# Editing a nanobody against UPF0122 protein XD52_0841

The target, bacterial UPF0122 protein XD52_0841: MKVDRFFVCLLIDFYGGLLTPNQREIMKLYYEDDLSLGEIAEEFGISRQAVYYTLKRGLNRLKRIEEKLGLVKRFIEHFTLFEEIKREIDAVLNGLPYESRVKLEAILGKIDGLIERGDLLV

The starting nanobody, numbered sequentially rather than by an antibody scheme: QVQLQESGGGLVQAGGSLRLSCAGSGRTHGIMGMAWFRQAPGKEREFVSSIIWIIGKTVYRDSVKGRFTIARDNAANAVYLQMNSLKPEDTAVYYCAAGDAFDAGYYWGQGTQVTVSS

A model of the two together, with the target as the first chain:
Amino acid sequence: MKVDRFFVCLLIDFYGGLLTPNQREIMKLYYEDDLSLGEIAEEFGISRQAVYYTLKRGLNRLKRIEEKLGLVKRFIEHFTLFEEIKREIDAVLNGLPYESRVKLEAILGKIDGLIERGDLLV
Amino acid sequence: QVQLQESGGGLVQAGGSLRLSCAGSGRTHGIMGMAWFRQAPGKEREFVSSIIWIIGKTVYRDSVKGRFTIARDNAANAVYLQMNSLKPEDTAVYYCAAGDAFDAGYYWGQGTQVTVSS
């Protein structure tokens, strides 16, 4: 059930506002807070089976949205590429003249700013 | 194809601190985050904490919130777990795990023993 935990956390982060409040809360408890079906069922006063179906329906809805929009996949691809670019720049910094090193360090700062502020998402 | 190596376990008195480290090697480009799990003798493996660095999110089991801190080591392609105010119930083998965006399951480390004496 929690095999794709990191991907589901991304789906919740990108699209959770499109779920019902009940679905979103149950999914966060299960995937983010690692509560069991039984623990969630007790908290909500419903059966374990009802929790399971709420999770399944919520996940299917998030996957369907992602199939149409592809925002999570695109973000992962861009993030991975930027991390690779940063590593390649870092690998050559120490061998460069001062002026070139300063320019590349500024570029690294711009990339970090985009990633760390979440500007790609907001 | 990702290999994980834990370190930093050991014996500590209650109230003490330990810092666990998990270093990844191999094909780490697709790894979006890492997590710590623990398993006490005779119990099931349980989640402790995770960090999903591509969105800057950390998660903690309720029983460790405020005592444990997970962070990514920028320079070492590694994650550490700072464990403060340790209690005997924190005694377990601690495992690090790494998740890929598109793979089912985790890549697992070998585990490191943490023992908290009363």

All structures and binding effects here came from computation, not measurement.

## Ile52Val

Making Ile52Val left predicted binding about where it was. In CDR2, the binder's Ile52 lay against the target's Phe6 and Cys9. Valine, a carbon shorter, kept Phe6 and gave up Cys9, apparently at little cost. The starting design remained the incumbent.

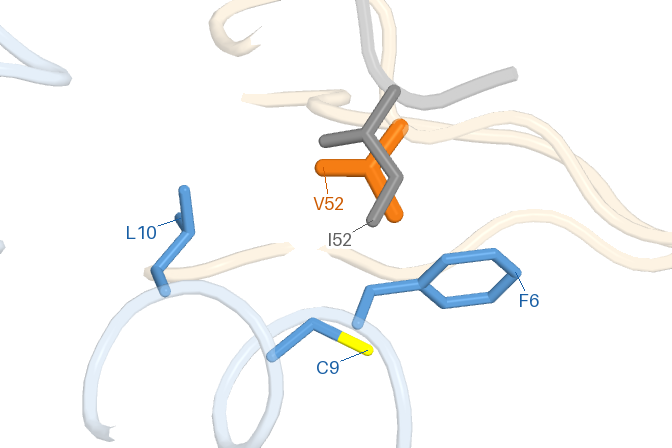
Ile52Val beside target Phe6, Cys9 and Leu10, with the old side chain gray, the new one orange and target residues blue. Only one of the repeated predictions is pictured each time, with dashes for its possible hydrogen bonds; the text follows the consensus of the predictions, so the two can differ.

## Ala35Ile

With Ala35Ile, modelled binding came out about equal to the incumbent's. This CDR1 alanine only grazed the target's Phe6, whereas isoleucine rested against both Phe6 and Arg5. The added contact brought no clear benefit, and the edit was dropped.

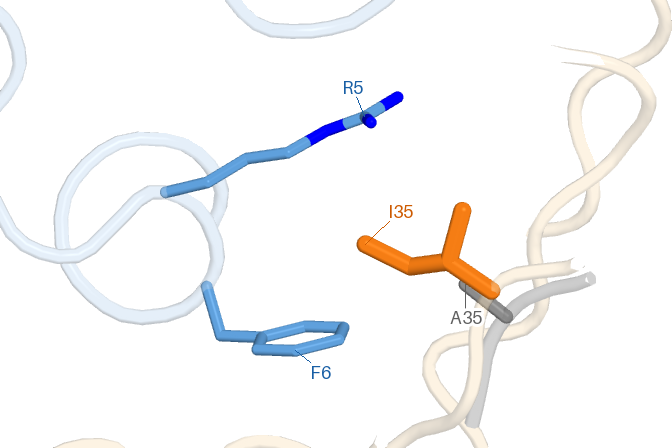
Ala35Ile with target Arg5 and Phe6.

## Ile55Thr

The predicted effect of Ile55Thr was detrimental. The CDR2 isoleucine had covered the target's Leu10, Asp13 and Phe75, and with threonine the nanobody could not be placed reliably. A smaller, polar side chain probably made a poor partner for the leucine and the aromatic ring. Isoleucine stayed.

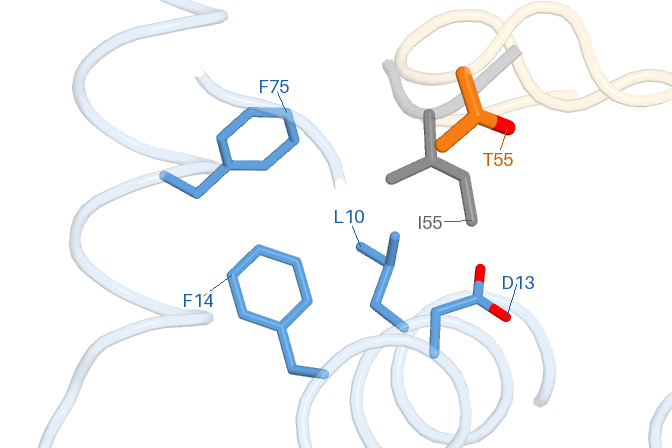
Ile55Thr among target Leu10, Asp13, Phe14 and Phe75.

## Tyr106Arg

Tyr106Arg registered as a possible affinity gain. The CDR3 tyrosine had leaned on the target's Phe6, yet arginine found no lasting partner. Instead the nanobody resettled, bringing its His29, Met32 and Phe37 against the target's Glu83, Phe79 and Met1, respectively. Binder Phe47 left target Arg5 and Asp34, and binder Ile52 left Cys9.

The gain may therefore have come from the new seating that removing the ring allowed. This design became the incumbent.

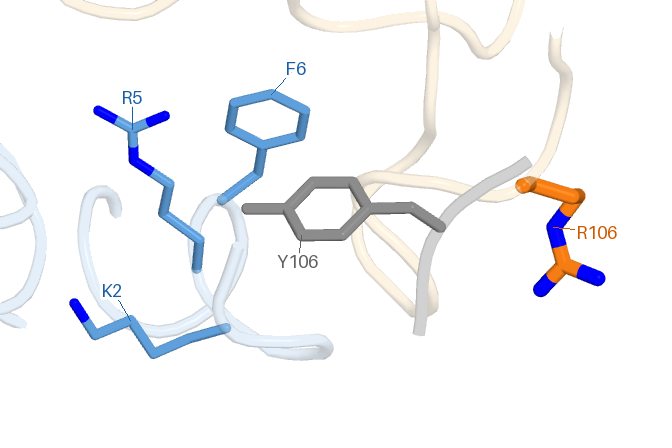
Tyr106Arg near target Lys2, Arg5 and Phe6.

## His29Phe + Val59Leu + Asp100His + Asp103Lys

After His29Phe + Val59Leu + Asp100His + Asp103Lys, predicted affinity was far lower, and no dependable complex emerged. The binder's His29 had lain along target Thr80, Glu83 and Glu84, and its Val59 against Asp33. In CDR3, Asp100 had brushed target Phe6 and Asp103 had met Val3.

Phenylalanine beside acidic residues, or the loss of negative charge from CDR3, could have hurt, but the edits could not be separated. None was kept.

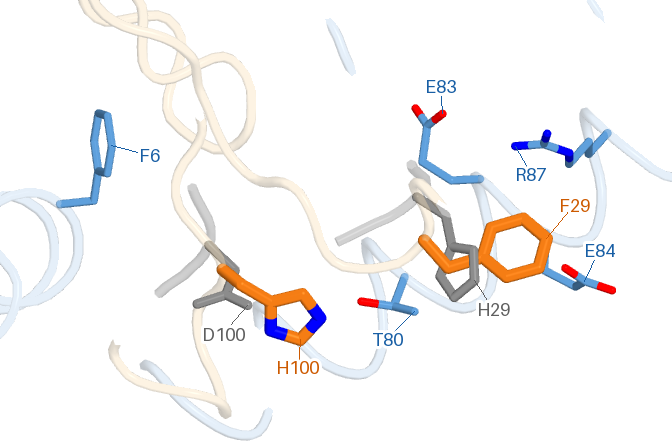
His29Phe and Asp100His with target Phe6, Thr80, Glu83, Glu84 and Arg87.

## Ile54Pro

In the Ile54Pro variant, the modelled interaction was weakened. The CDR2 isoleucine had touched the target's Phe6, Leu10 and Phe79, while proline sat against Phe75 and Phe79. The binder's Phe47 and Ile52 recovered their earlier contacts, but its Ile55 left Glu32, and salt bridges from Lys57 to target Asp33 and from Arg72 to target Glu83 broke. Those losses may have outweighed the gains in this background, and the incumbent stood.

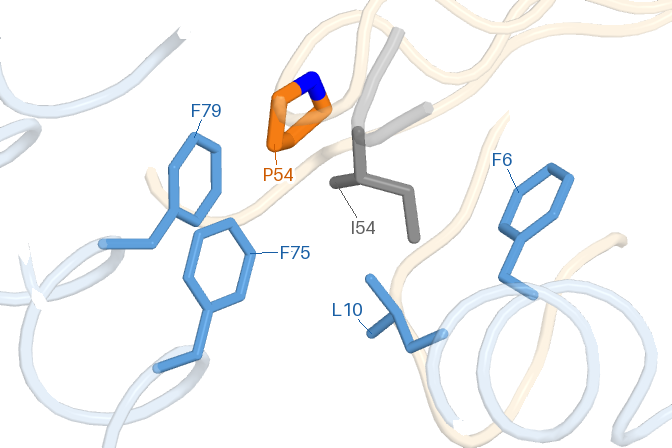
Ile54Pro with target Phe6, Leu10, Phe75 and Phe79.

## Ala35His

Making Ala35His sent predicted binding sharply down and left the binding mode uncertain. In the incumbent, this alanine just reached the target's Met1. Isoleucine had been tolerated here in the starting design, so size alone seemed an incomplete explanation; a rigid, polar ring may have fitted badly. Alanine was retained.

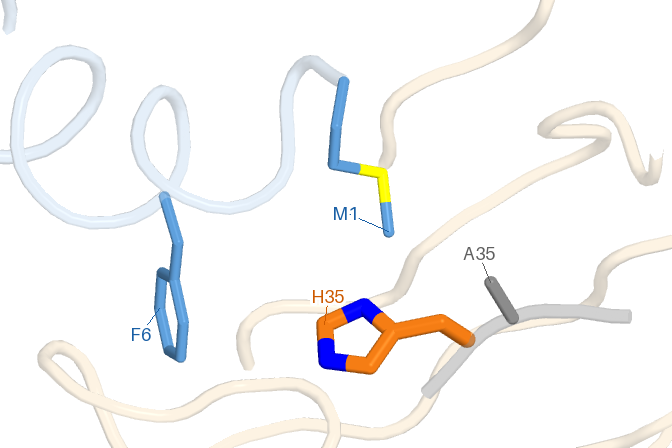
Ala35His near target Met1 and Phe6.

## Ile31Phe + Trp53Pro + Ile54Phe + Ile55Pro

With Ile31Phe + Trp53Pro + Ile54Phe + Ile55Pro, computed binding came out far weaker than the incumbent's, with no trustworthy placement. The binder's Trp53 had met target Phe79, which Ile31 also skimmed. Its Ile54 had contacted Phe6, Leu10 and Phe79, and its Ile55 had contacted Cys9, Asp13 and Glu32.

Prolines restrict the backbone, and these plausibly distorted the CDR2 tip, though the added phenylalanines could also have crowded it. The set was discarded.

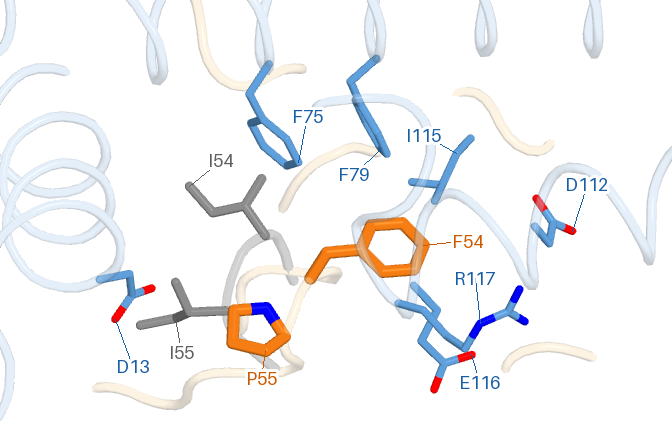
Ile54Phe and Ile55Pro with target residues including Asp13, Phe75, Phe79 and Ile115.

## Ile54Tyr + Lys57Tyr + Val59Lys + Asp103Tyr

The predicted effect of Ile54Tyr + Lys57Tyr + Val59Lys + Asp103Tyr was severely detrimental, and the complex could not be modelled convincingly. Tyrosine at binder position 57 removed the charge behind salt bridges to target Glu32 and Asp33, and a lysine at 59, previously against Asp33, did not rescue the design. The other tyrosines added bulk where the binder had met the target's hydrophobic patch and Val3. No single edit could be blamed, and none went forward.

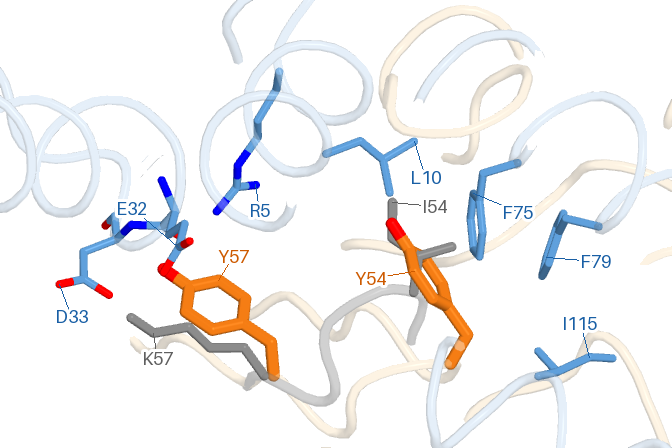
Ile54Tyr and Lys57Tyr laid onto the earlier design's pose, with target residues including Leu10, Glu32, Asp33, Phe75 and Phe79.

## Phe102Tyr

Phe102Tyr looked to make little difference to predicted affinity. The CDR3 phenylalanine had only skimmed target Val3, and tyrosine skimmed Val3 and Ile76, while binder Ile55 lost touch with target Asp13. So peripheral a ring apparently had little use for a hydroxyl, and phenylalanine stayed.

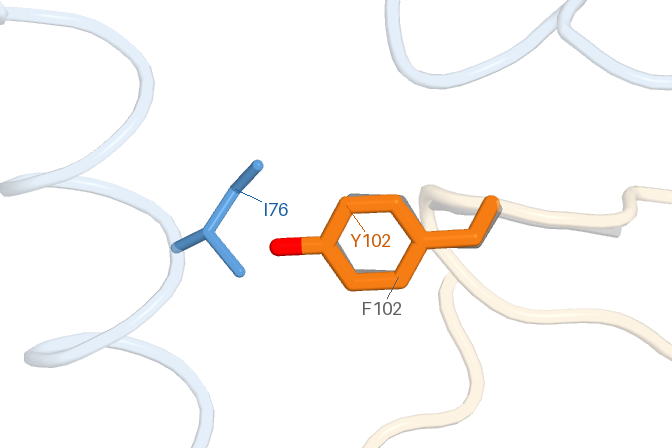
Phe102Tyr beside target Ile76.

## Asp100Lys

After Asp100Lys, modelled affinity was much lower. The CDR3 aspartate had made only glancing contact with target Phe6, and lysine held nothing consistently. The nanobody moved, gaining contacts with target Asp34, Cys9 and Phe75, but its His29 left Glu83 and its Met32 left Leu10 and Phe79.

The aspartate may have mattered indirectly, through loop shape or charge, since its own contact hardly explained the drop. It was kept.

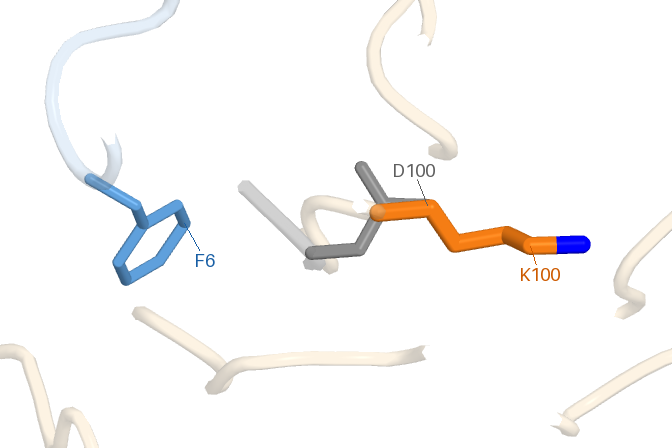
Asp100Lys near target Phe6.

## His29Arg + Met32Leu + Ile54Pro + Val59Phe

In the His29Arg + Met32Leu + Ile54Pro + Val59Phe variant, the predicted interaction was strengthened. In CDR1, Arg29 kept histidine's contact with target Thr80 and formed a salt bridge with Glu84, a natural pairing on this acidic stretch of helix. The binder's Leu32 retained Phe6 and Ile76 but gave up methionine's reach to Leu10 and Phe79. In CDR2, Pro54 again met target Phe75 and Phe79, and Phe59 lay against Glu32, where valine had touched Asp33.

The nanobody also reseated. Its Phe47 regained target Arg5 and Asp34 and its Ile52 regained Cys9, while its Ser50 lost a hydrogen bond to Arg5 and its Ile55 left Cys9 and Glu32. Pro54 alone had been unfavorable, so it was either offset or better accommodated by its companions. All four edits passed into the new incumbent.

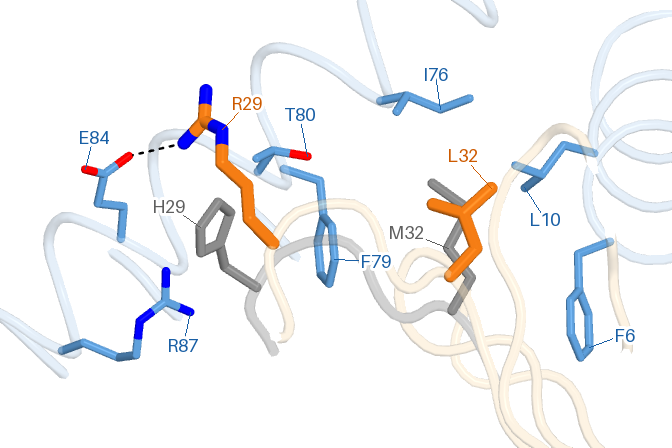
Met32Leu and His29Arg with target residues including Phe6, Ile76, Phe79, Thr80 and Glu84.

## Phe59His

Making Phe59His lowered predicted binding. Both rings at this CDR2 position lay against the target's Glu32, so no change of partner explained the result. The larger, less polar phenylalanine perhaps covered the glutamate's aliphatic stem better, and it was retained.

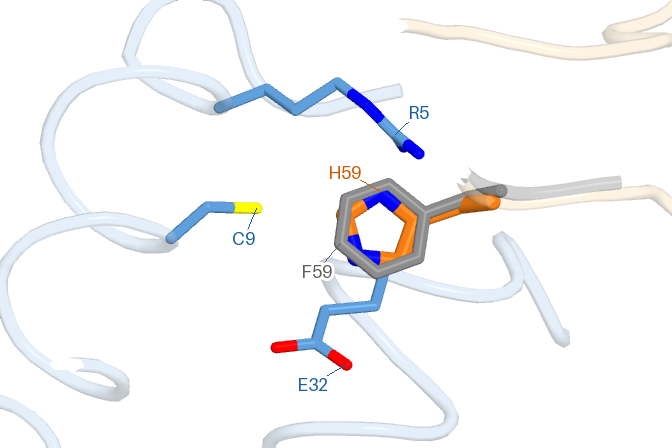
Phe59His with target Arg5, Cys9 and Glu32.

## Ile52Tyr

With Ile52Tyr, modelled binding came out far weaker than the incumbent's, and the nanobody had no well-defined position. Its Ile52 had nestled among target Phe6, Cys9 and Leu10. Given that valine had been tolerated earlier, this site probably accepted compact aliphatic groups but lacked room for a phenol ring. The edit was rejected.

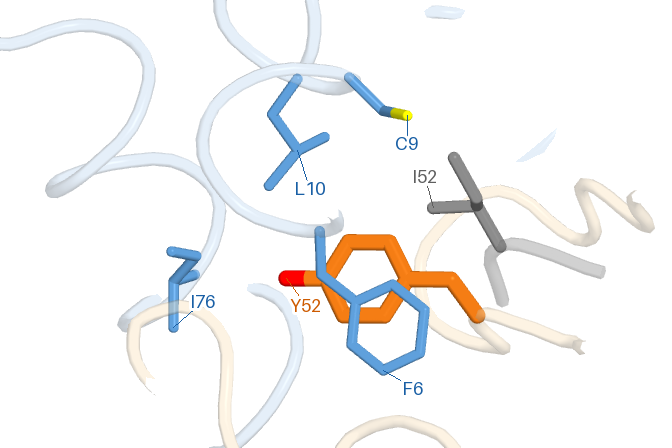
Ile52Tyr among target Phe6, Cys9, Leu10 and Ile76.

## Trp53Phe

The computed effect of Trp53Phe was favorable. In the incumbent, this CDR2 tryptophan only brushed the target's Phe79, whereas phenylalanine settled firmly against it. The smaller ring seemed to fit the available space better while preserving the aromatic pairing. This design took over as the incumbent.

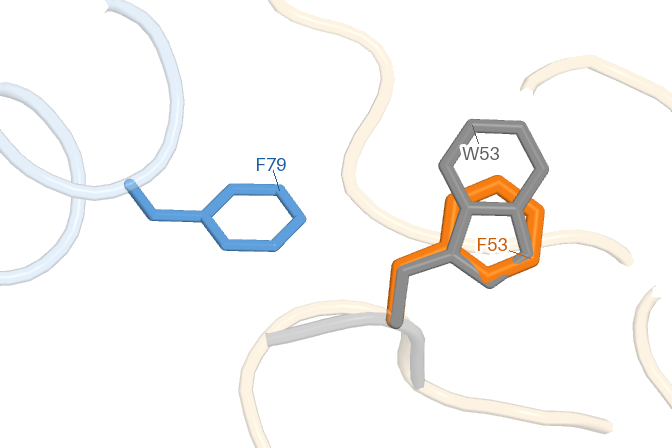
Trp53Phe beside target Phe79.

## Leu32Ile + Ile52His + Pro54Asp + Gly99Leu

Leu32Ile + Ile52His + Pro54Asp + Gly99Leu pointed to a large possible loss of affinity, with no credible complex. The binder's Leu32, Ile52 and Pro54 had together covered target Phe6, Cys9, Leu10, Phe75, Ile76 and Phe79, and its Gly99 had just reached Phe6. Burying histidine and aspartate against that oily surface would be costly, although the altered branching at 32 or bulk at 99 might have contributed. The incumbent was unchanged.

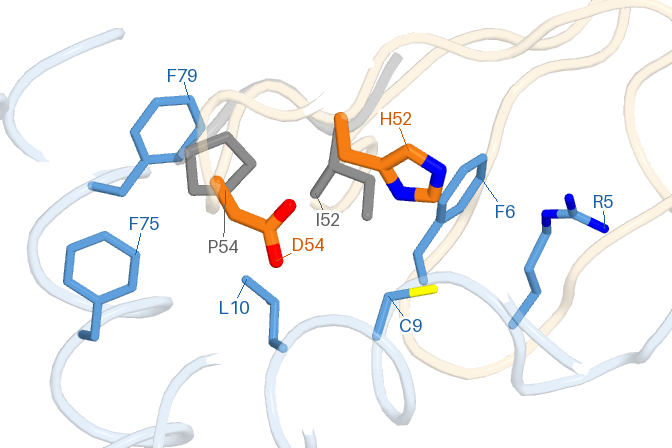
Ile52His and Pro54Asp laid onto the earlier design's pose, with target Arg5, Phe6, Cys9, Leu10, Phe75 and Phe79.

## Gly99Lys

After Gly99Lys, predicted affinity was far lower. Where the CDR3 glycine had hardly met target Phe6, lysine pressed against it and formed a salt bridge with Asp4. The nanobody shifted, however: its Ala35 and Ser50 gained Phe6 and its Phe59 gained Cys9, but its Arg29, Phe37 and Phe47 lost Thr80, Met1 and Asp33, respectively. Making room for a side chain probably cost more than the ion pair returned, and glycine stayed.

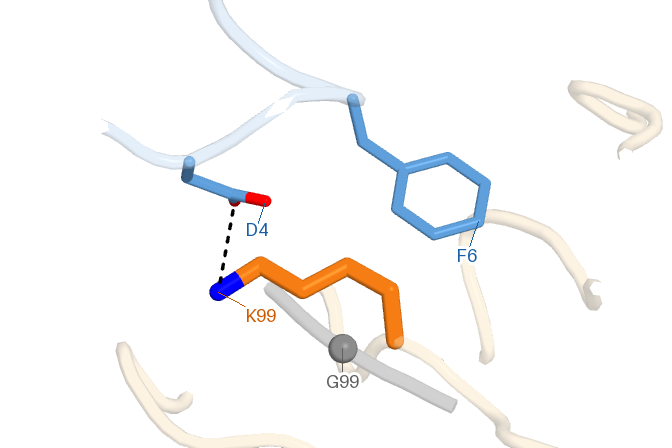
Gly99Lys with target Asp4 and Phe6.

## Gly30Tyr + Pro54Glu + Ala104Met + Gly105Asp

In the Gly30Tyr + Pro54Glu + Ala104Met + Gly105Asp variant, the modelled interaction was greatly weakened and its geometry unresolved. The binder's Ala104 had tucked against target Met1, Arg5 and Phe6, with a backbone hydrogen bond to Val3, while Gly30 and Gly105 had grazed Thr80 and Met1, respectively. Enlarging these small residues may have prevented close approach, and Glu54 put a charge where proline had met target Phe75 and Phe79. The causes remained entangled, and nothing was kept.

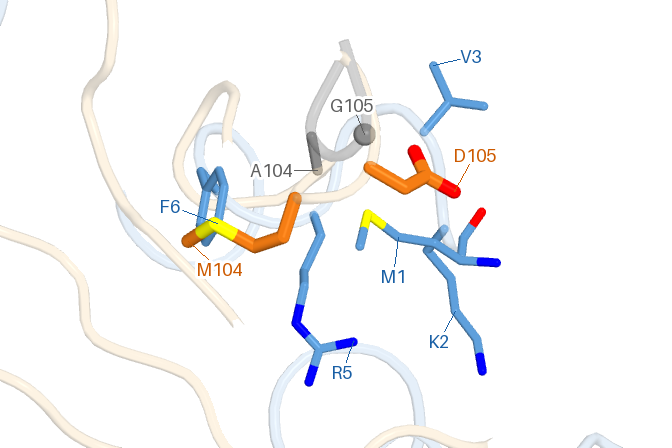
Ala104Met and Gly105Asp laid onto the earlier design's pose, with target Met1, Lys2, Val3, Arg5 and Phe6.

## Gly56Asn

Making Gly56Asn left predicted binding essentially unchanged. Neither residue at this CDR2 position engaged the target consistently, and asparagine can often adopt the turn conformations that glycine favors. The incumbent kept its glycine.

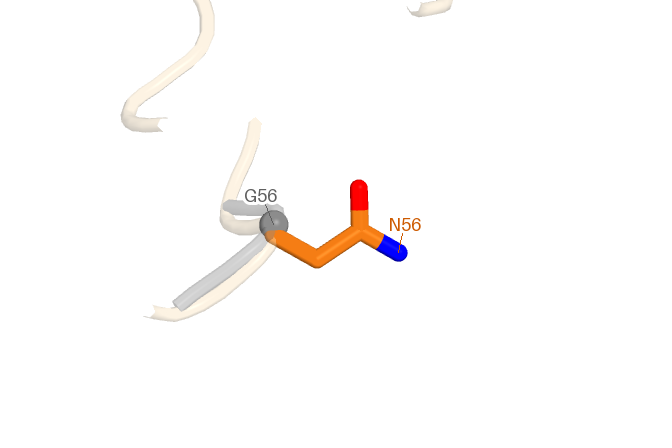
Gly56Asn, with no target residue close enough to be drawn.

## The final design

The best design overall carried His29Arg + Met32Leu + Trp53Phe + Ile54Pro + Val59Phe + Tyr106Arg. It was predicted to bind far better than the starting nanobody, with a confidently modelled interface.

Its sequence: QVQLQESGGGLVQAGGSLRLSCAGSGRTRGILGMAWFRQAPGKEREFVSSIIFPIGKTFYRDSVKGRFTIARDNAANAVYLQMNSLKPEDTAVYYCAAGDAFDAGRYWGQGTQVTVSS

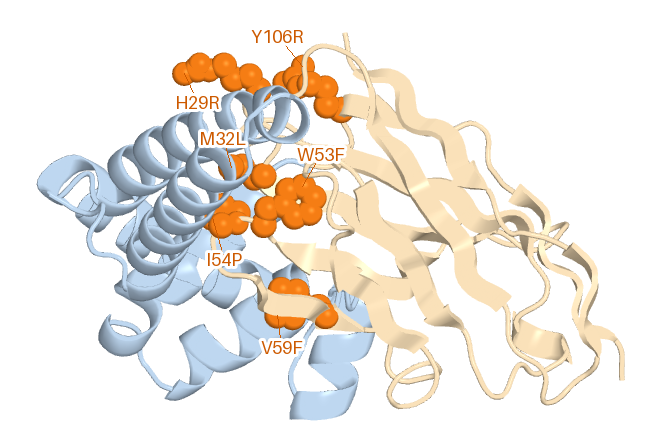
The whole final complex, with the target pale blue, the binder pale orange and side chains that differ from the start as orange spheres.

## What this target wants from a binder

The predictions favored compact hydrophobic side chains over the helical surface formed by target Phe6, Cys9, Leu10, Phe75, Ile76 and Phe79. The binder covered it with Leu32, a small aliphatic residue at 52, phenylalanine in preference to tryptophan at 53, and isoleucine at 55. Pro54 belonged to this core too, but was favored only as part of a combination.

Around the core, the favored model paired binder Arg29, Arg72 and Lys57 with target Glu84, Glu83 and Asp13, respectively. Phenylalanine was preferred to histidine at 59, against target Glu32, and framework Phe47 covered Arg5, Asp33 and Asp34. At the target's N terminus, the binder's small Ala104 bonded to the Val3 backbone while its Phe37 and Trp108 met Met1. Arginine was preferred to tyrosine at 106, apparently for indirect reasons.

The predictions disfavored polar or charged residues in the core, large rings at 52, histidine at 35, and lysine in place of Gly99 or Asp100. Even a new salt bridge was a poor trade when the rest of the nanobody had to move to accommodate it.